# Nanobody design against Acinetobacter Atr26

Target, Atr26: MIRNIWDRIFWKSGINVKGNHVSLKRGVIFQKQNLVIENYVHLGPNYYIHAGGGVYIGKGTIIGPKLKIWTVNHDYSSMDILPYNKNVKKGSVEIGEGCWIGLNVSICPNVKIGNGVIIAMSSVVTKDIPDFAIIGGNPAKVIKYRYENEDQYLVLKNSISQEKFYGKKYF

Starting nanobody, numbered sequentially along the chain: QVQLVESGGALVQPGGSLRLSCAASGFTSPIRYVRWYRQAPGKEREWVAGMFVRYDSTSYEDSVKGRFTISRDDARNTVYLQMNSLKPEDTAVYYCNVFGKDDYWGQGTQVTVSS

The two are predicted to dock like this:
């Protein structure tokens, strides 16, 4: 009610957005101070992000709707209390530069996604992903790389360093 | 074993400067995210600044923006917090917090800003 009006006006407050060319749609963020969004990023609507362990979204990354990121876990190692004890574990999530993340992707705590990664829609990312991989599934696996040889790899790497991002033109 | 040791806390006059250090040792995986927190007497611990190490990307709580700068020295495996234009309300124990596979905390260093 009154919170909905204030959410519409101030929902971006407290997010560390680095630059003037960011397309940030509406979503839910817990612990916003720990979320950094670099320039030329598009973050689609209806995301649900817990940033308590740190969330980084690199320059030029484009993300479809319904992104889910969690950075905390419960400690289930105890056998004398269920389902878990009072301890909370945190793990950061880093998304590299120039990635394309499809609709409805989920990213688990303590995951580092490299530069130029493509993530197929509805994937669940549970492990670190190397640069320029194309991944999909639940759990997500590397399907292939965006390059077939060293020359192509160097072109991709140069495109990152030269900031050849779609968002520079359109955001 | 993983250790974080903060140092550099001192008594300083308002308007003064300090540089805090957080020396990290014993890590078996790369440090990904570093934070500085502070806790004043009788208050909850509050976030002050953060740094994503891979990207040298820094962020600051609003009340310290422009006054505090987080940086690092990879050769010494140390993170710094440069604090300028210090105010009495900056008086607190300052903690570094490091994220890799798990999170780790230092024991703190006292900063006191008083005339």
């Amino acid at each position: 009610m009154i919170r909905n009006i204030w959410d519409r006006i101030f929902w971006k407050s407290g997010i560390n957005v680095k630059g003037n060319h960011v397309s940030l749609k509406r979503g839910v963020i817990f612990q916003k101070q720990n979320l950094v969004i670099e320039n030329y990023v598009h973050l689609g609507p209806n995301y649900y992000i817990h940033a308590g362990g740190g969330v980084y979204i690199g320059k030029g990354t484009i993300i479809g709707p319904k992104l889910k990121i969690w950075t905390v876990n419960h400690d289930y190692s105890s056998m004398d209390i269920l389902p878990y004890n009072k301890n909370v574990k945190k793990g950061s999530v880093e998304i590299g530069e120039g990635c394309w993340i499809g609709l409805n992707v989920s990213i688990c705590p303590n995951v580092k996604i490299g530069n130029g990664v493509i993530i197929a829609m509805s994937s669940v990312v549970t492990k670190d992903i190397p640069d320029f991989a194309i991944i999909g599934g639940n759990p997500a696996k590397v399907i292939k790389y965006r390059y077939e040889n060293e020359d192509q790899y160097l072109v991709l790497k140069n495109s990152i360093s030269q900031e050849k991002f779609y968002g520079k033109k359109y955001f | 074993q993983v250790q974080l040791v903060e140092s550099g806390g001192a008594l300083v006059q308002p308007g003064g400067s300090l540089r805090l250090s957080c020396a990290a040792s014993g890590f078996t995986s790369p440090i990904r995210y570093v934070r500085w927190y502070r806790q004043a007497p009788g208050k909850e611990r509050e976030w002050v600044a953060g740094m994503f190490v891979r990207y040298d990307s820094t962020s600051y709580e609003d009340s310290v923006k422009g006054r505090f700068t987080i940086s690092r020295d990879d050769a010494r495996n140390t993170v710094y917090l440069q604090m300028n234009s210090l105010k009495p309300e900056d008086t607190a124990v300052y903690y570094c917090n490091v994220f890799g596979k798990d999170d780790y905390w230092g024991q703190g260093t006292q900063v006191t800003v008083s005339s």

All structures and effects on binding described here were computed, and none has been tested by experiment.

## Near target Glu94 and Lys90

The first step put tyrosine in place of the binder's Arg32 in CDR1 and leucine in place of Phe52 in CDR2. The pair was strongly disfavored by the calculation, and the starting design stayed. Arg32 had rested against target Glu94, hydrogen bonded to Asn110 and formed a salt bridge with Asp128. Phe52 had covered target Val36, Gly54, Val55, Tyr56 and Glu94. The variant could not be placed reliably, so its contacts were unknown. Losing either the charge or the broad ring could have been responsible.

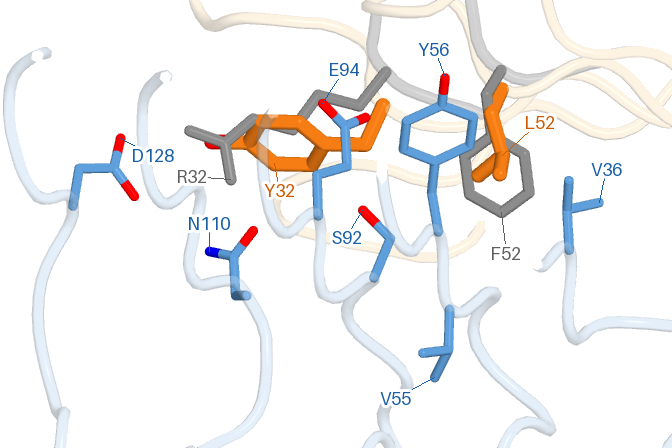
Tyrosine for Arg32 and leucine for Phe52, overlaid on the earlier pose, with old side chains gray, new ones orange and target residues, including Val36, Tyr56, Glu94 and Asp128, blue. These views use one predicted model apiece and draw its polar contacts as dashes; only those that persist from model to model count as bonds in the text.

Aspartate in place of the binder's Gly100, in CDR3, was predicted to be neutral and was not kept. The glycine had no consistent partner, and the aspartate only grazed target Lys90 and Asn110. Binder Lys101 gained a backbone-to-backbone hydrogen bond with target Lys90, while binder Phe99 lost touch with target Gly91. These shifts may have cancelled out.

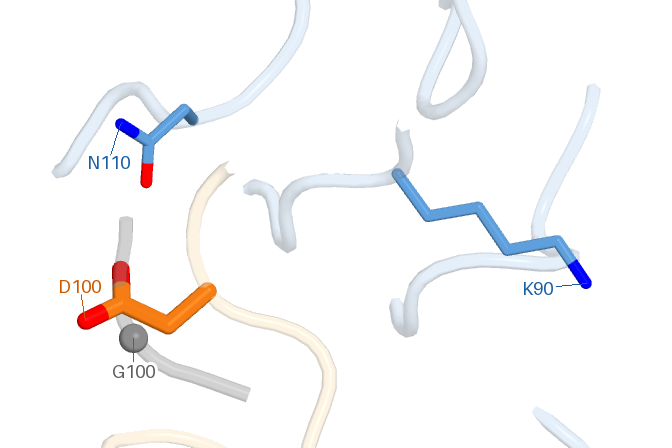
Aspartate in place of Gly100, beside target Lys90 and Asn110.

Further along CDR3 came glutamate in place of Asp103. This swap was expected to help greatly, and it gave the new best design so far. Aspartate had hardly reached target Lys90, whereas glutamate, longer by one methylene, lay against it. The extra reach probably suited an acid approaching this lysine. Other contacts moved too: binder Tyr55 gained packing on target Glu97 and a hydrogen bond to Asn115, and the backbone of binder Lys101 bonded to target Asn110. Binder Tyr33 stopped packing on target Asn34. The benefit may therefore have extended beyond the swapped residue.

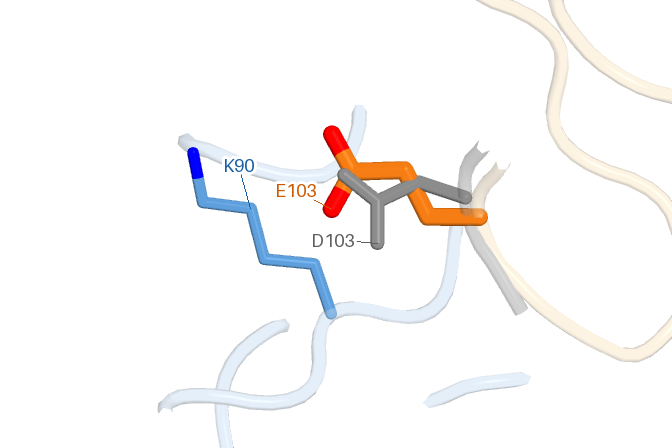
Glutamate in place of Asp103, beside target Lys90.

## The tyrosines of CDR1 and CDR2

With leucine in place of the binder's Tyr55 in CDR2, the modelled interface deteriorated sharply, and the swap was dropped. The tyrosine had lain against target Tyr56 and Glu97 while bonding to Asn115. Leucine kept Tyr56 and met Glu94, but had no hydroxyl for the bond. Binder Arg54 traded its salt bridge with target Asp131 for one with Glu94, and binder Ser57 lost its hydrogen bond to target Glu38. Hydrophobic bulk alone seemed a poor substitute for an aromatic ring with a polar tip.

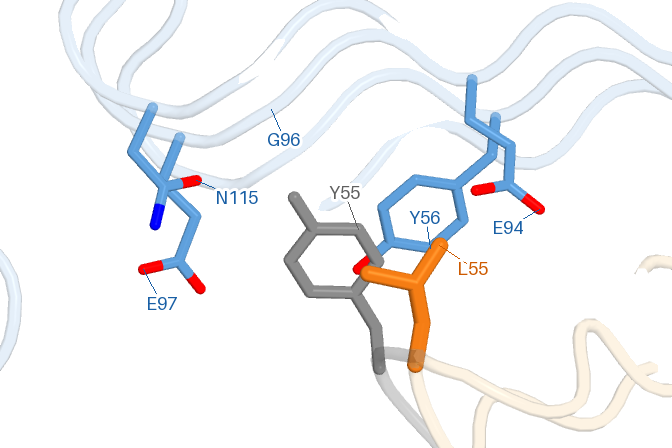
Leucine in place of Tyr55, with target Tyr56, Glu94, Glu97 and Asn115.

Histidine in place of the binder's Tyr33, in CDR1, was predicted to destabilize the complex and was also set aside. Tyr33 had bonded to target Asn34 and covered Gly53 and Gly54. The smaller ring lost the bond and merely brushed those glycines and Ser92. Binder Arg35 gained packing on target Asn34 and a bond to the Gly53 backbone, while binder Phe99 left target Gly91. Glycines expose the backbone, and tyrosine was probably better sized to cover it and still reach Asn34.

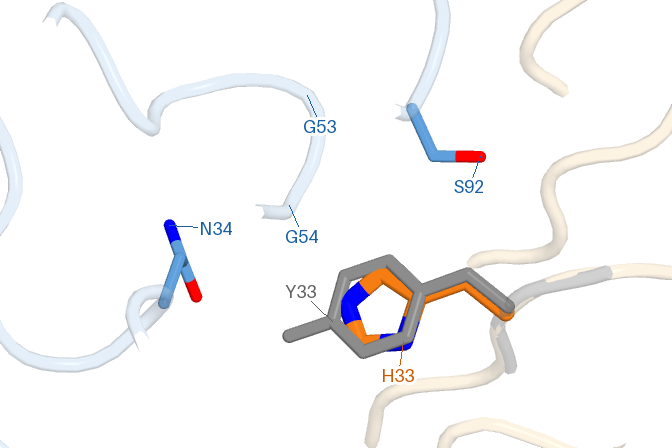
Histidine in place of Tyr33, with target Asn34, Gly53, Gly54 and Ser92.

## Around target Gly53 and Lys112

The next step combined aspartate in place of the binder's Arg32 with isoleucine in place of Phe99 in CDR3. The calculation favored the pair, and this became the best design so far. Position 32 gave up target Asn110 and Asp128 for packing and a salt bridge with Lys112, despite sitting near the like-charged Glu94. Ile99 touched the same target residues as phenylalanine had: Gly53, Lys90 and Gly91.

Binder Arg54 also exchanged target Asp131 for a salt bridge with Glu94 and no longer sat close to the positive Lys112. Binder Tyr55 shifted from target Glu97 to Glu94, and binder Tyr33 packed on target Asn34 again. Better charge pairing was a plausible explanation, although neither swap was tried alone.

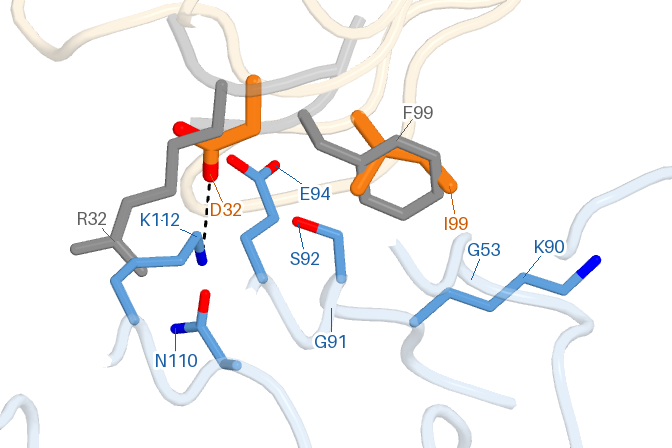
Aspartate for Arg32 and isoleucine for Phe99, with target Gly53, Lys90, Gly91, Glu94 and Lys112.

Leucine in place of the binder's Tyr33, together with valine in place of Phe52, was expected to hurt badly. Neither was carried forward. Leu33 lost target Asn34 and made only glancing contact with Gly53 and Gly54. Val52 retained just Tyr56 from the broad target patch under the phenylalanine. Both aliphatic side chains apparently left surface uncovered, though their shares of the damage could not be separated.

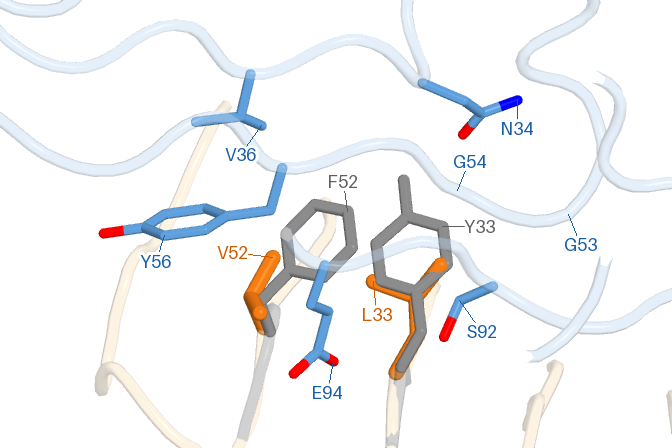
Leucine for Tyr33 and valine for Phe52, with target Asn34, Val36, Gly53, Gly54 and Tyr56.

Another step placed asparagine at the binder's Tyr33 and threonine at Ile99. The combination was predicted to be deleterious and was discarded. Although able to hydrogen bond, Asn33 made no bond to target Asn34 and scarcely met the glycines, probably because it was too short. Thr99 packed on target Gly53 and bonded to its backbone, but let go of Lys90 and Gly91. Binder Asp32 picked up a bond to target Ser92. The new polar contacts did not appear to repay what was lost.

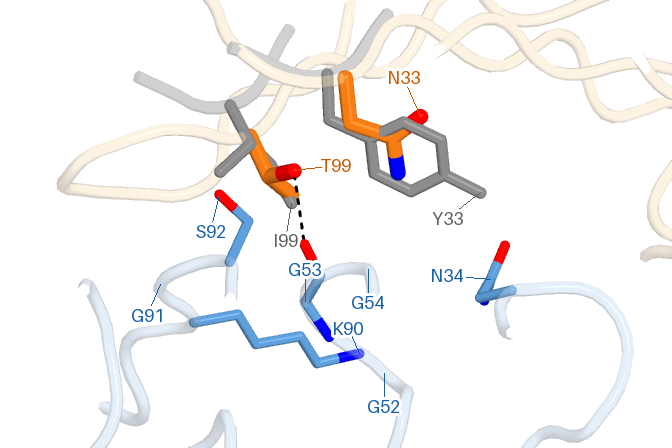
Asparagine for Tyr33 and threonine for Ile99, with target Asn34, Gly53, Gly54, Lys90 and Gly91.

Tyrosine in place of the binder's Ile99 was predicted to destabilize the complex severely, so isoleucine stayed. The tyrosine bonded to the backbone of target Gly52 and kept Gly53 and Lys90, but lost Gly91. Binder Glu103 also lost both its packing and the salt bridge it had by then formed with target Lys90. Phenylalanine had coexisted with Glu103 packing on that lysine, so the ring itself was unlikely to be the whole problem. The added hydroxyl may have repositioned the side chain and disturbed CDR3.

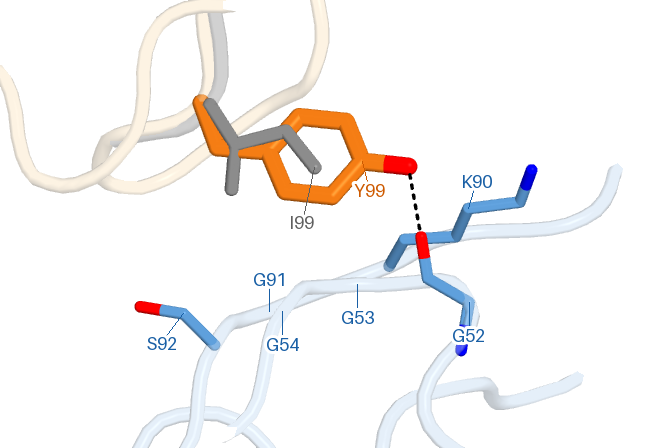
Tyrosine in place of Ile99, with target Gly52, Gly53, Lys90 and Gly91.

Tryptophan in place of the binder's Asp32 was then paired with isoleucine in place of Tyr33. The modelled interface deteriorated greatly, leaving the best design so far unchanged. Trp32 still leaned on target Lys112 but could not form a salt bridge. Ile33 touched target Gly54 and Ser92 while giving up Asn34 and Gly53, and binder Ile99 lost target Gly91. Either swap could have been costly, since each removed a polar interaction.

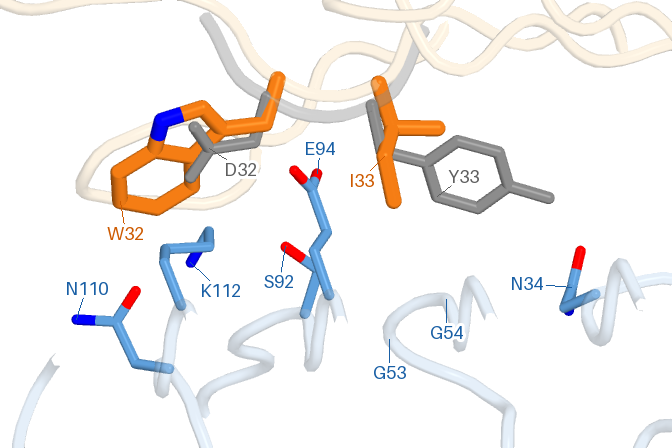
Tryptophan for Asp32 and isoleucine for Tyr33, with target Asn34, Gly54, Ser92 and Lys112.

## CDR2 and the strand bearing target Tyr56

Asparagine in place of the binder's Phe52, with no other change, was heavily disfavored by the calculation and was not retained. No trustworthy binding arrangement emerged. A small amide was probably unable to replace a flat, nonpolar ring over target Val36, Val55 and Tyr56. As an isolated swap, this was direct evidence that the predicted complex depended on position 52.

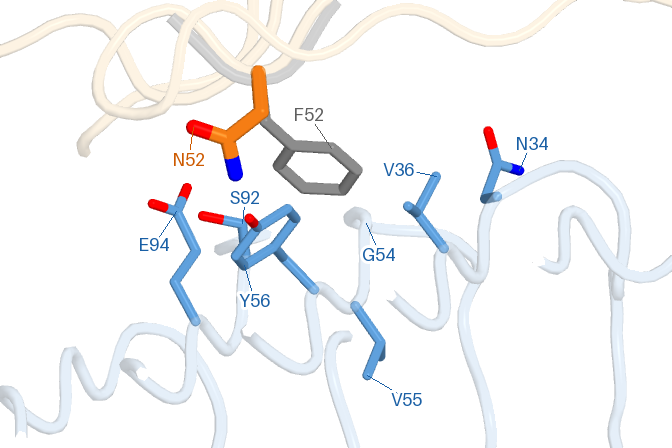
Asparagine in place of Phe52, overlaid on the earlier pose with target Val36, Gly54, Val55, Tyr56 and Glu94.

Leucine in place of the binder's Phe52 returned, now with phenylalanine in place of Tyr55. These swaps were predicted to be highly deleterious and were dropped. Both original rings had rested on target Tyr56 and Glu94, but the variant's placement was too uncertain to assign contacts. Every variant lacking Phe52 had fared poorly, even with a hydrophobic replacement, which suggested that ring size and shape mattered. The value of the Tyr55 hydroxyl remained unresolved.

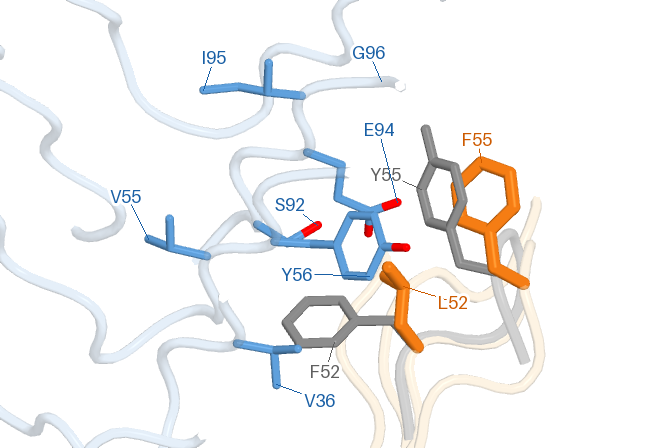
Leucine for Phe52 and phenylalanine for Tyr55, overlaid on the earlier pose with target Val36, Val55, Tyr56 and Glu94.

Glutamine in place of the binder's Ser57, also in CDR2, was expected to make little difference, and serine stayed. Glutamine preserved the hydrogen bond to target Glu38 and the packing on Tyr56, and extended to Lys18 and Val36. Binder Asp102 also gained contact with target Lys89. The contacts did not explain why these additions brought no predicted benefit.

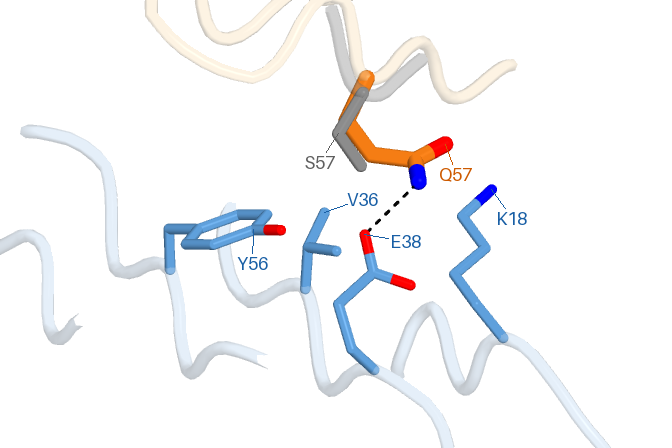
Glutamine in place of Ser57, with target Lys18, Val36, Glu38 and Tyr56.

Serine in place of the binder's Phe52, plus glutamate in place of Gly100, was predicted to destabilize the complex markedly. Neither swap was kept. The variant had no dependable pose. Gly100 had only skimmed target Asn110, and aspartate there had earlier been predicted to be neutral. Removal of the ring was thus the likelier cause, although glutamate was not tested separately.

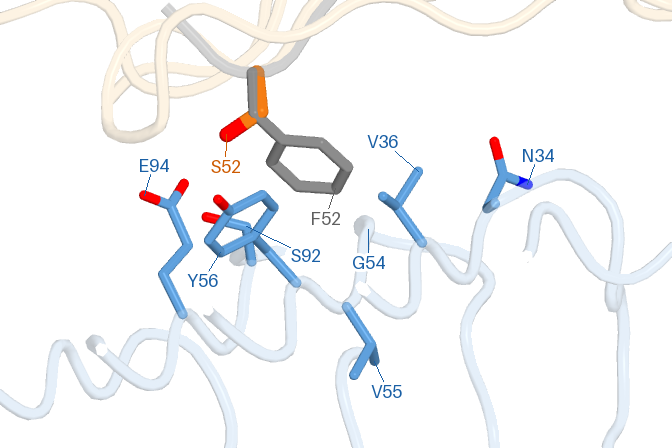
Serine in place of Phe52, overlaid on the earlier pose with target Val36, Gly54, Val55, Tyr56 and Glu94.

## The flanks at target Asn34 and Lys18

The binder next received valine in place of Arg35 in CDR1 and glycine in place of Lys101 in CDR3. Together they were predicted to be beneficial, producing a new best design so far. Arg35 had bonded to target Asn34 and the Gly52 backbone, but held its positive charge close to Lys90. Val35 only lightly touched Asn34. Lys101 had no lasting contact, and Gly101 just grazed target Lys90.

Meanwhile, binder framework residue Trp47 gained a hydrogen bond to target Asn34, binder Ser59 bonded to target Lys18, and binder Asp102 packed on target Lys89. Removing positive charge near these lysines may have outweighed the lost arginine bonds, but the credit belonged to the pair.

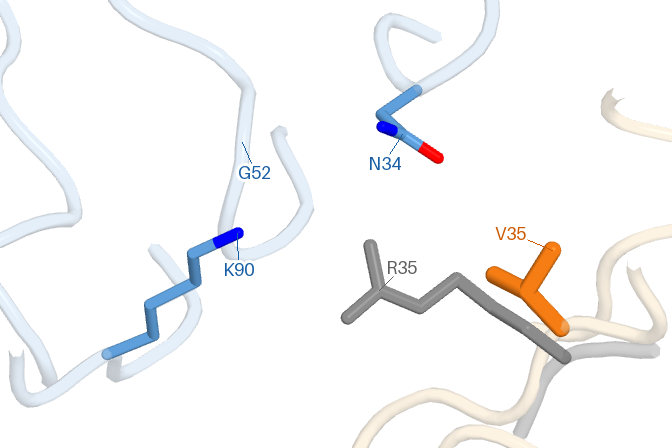
Valine in place of Arg35, with target Asn34, Gly52 and Lys90.

Lysine in place of the binder's Asp32, with glutamate in place of Ser59 in CDR2, was disfavored by the calculation and was not adopted. Lys32 bonded to target Asn110 but gave up the salt bridge with Lys112, and binder Arg54 again sat near that like charge. Glu59 kept target Asn16 and turned serine's hydrogen bond with Lys18 into a salt bridge with added packing, while binder Ser57 also bonded to that lysine. However, binder Phe52 lost target Glu94, and binder Asp102 lost its bond to the target Lys90 backbone. The charge reversal at 32 was the more plausible liability, though it was not isolated.

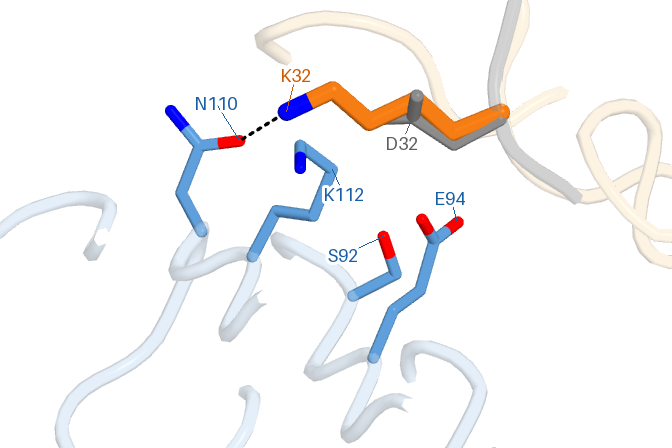
Lysine in place of Asp32, with target Glu94, Asn110 and Lys112.

## What the predictions favor against Atr26

The best design overall carried Asp32, Val35, Ile99, Gly101 and Glu103. It was strongly favored over the start by the calculation, and its interface was modelled with confidence.

Final sequence: QVQLVESGGALVQPGGSLRLSCAASGFTSPIDYVVWYRQAPGKEREWVAGMFVRYDSTSYEDSVKGRFTISRDDARNTVYLQMNSLKPEDTAVYYCNVIGGDEYWGQGTQVTVSS

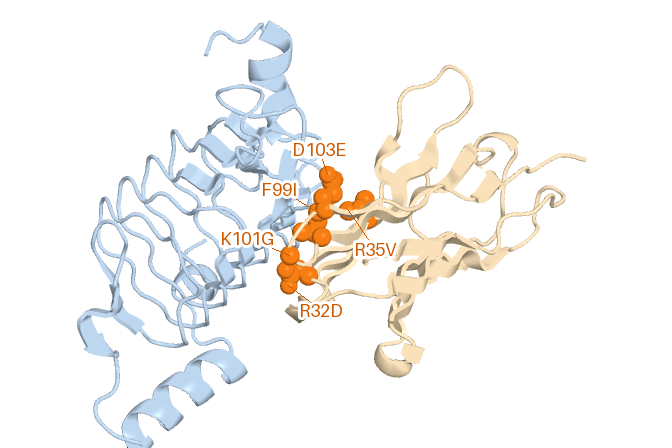
The final complex, with the target pale blue, the binder pale orange and side chains that differ from the start as orange spheres.

The predictions favored an aromatic core on the binder. Phe52 covered the target patch around Val36 and Tyr56, Tyr33 spanned Gly53 and Gly54 while bonding to Asn34, and Tyr55 lay on Tyr56 and Glu94. Single swaps at all three positions were predicted to hurt. At binder position 99, the preferred design had a compact, nonpolar isoleucine against target Gly53, Lys90 and Gly91.

Around that core, the models favored complementary charge: binder Glu103 reaching target Lys90, Asp32 facing target Lys112, and Arg54 meeting target Glu94. Small, uncharged residues at binder positions 35 and 101 were favored together. Of the retained swaps, only Glu103 was supported on its own. Aspartate at 100 and glutamine at 57 offered no predicted gain.

On this evidence, a binder should avoid smaller or nonaromatic replacements in the core, tyrosine at 99, and probably unpaired positive charge near target Lys90 or Lys112.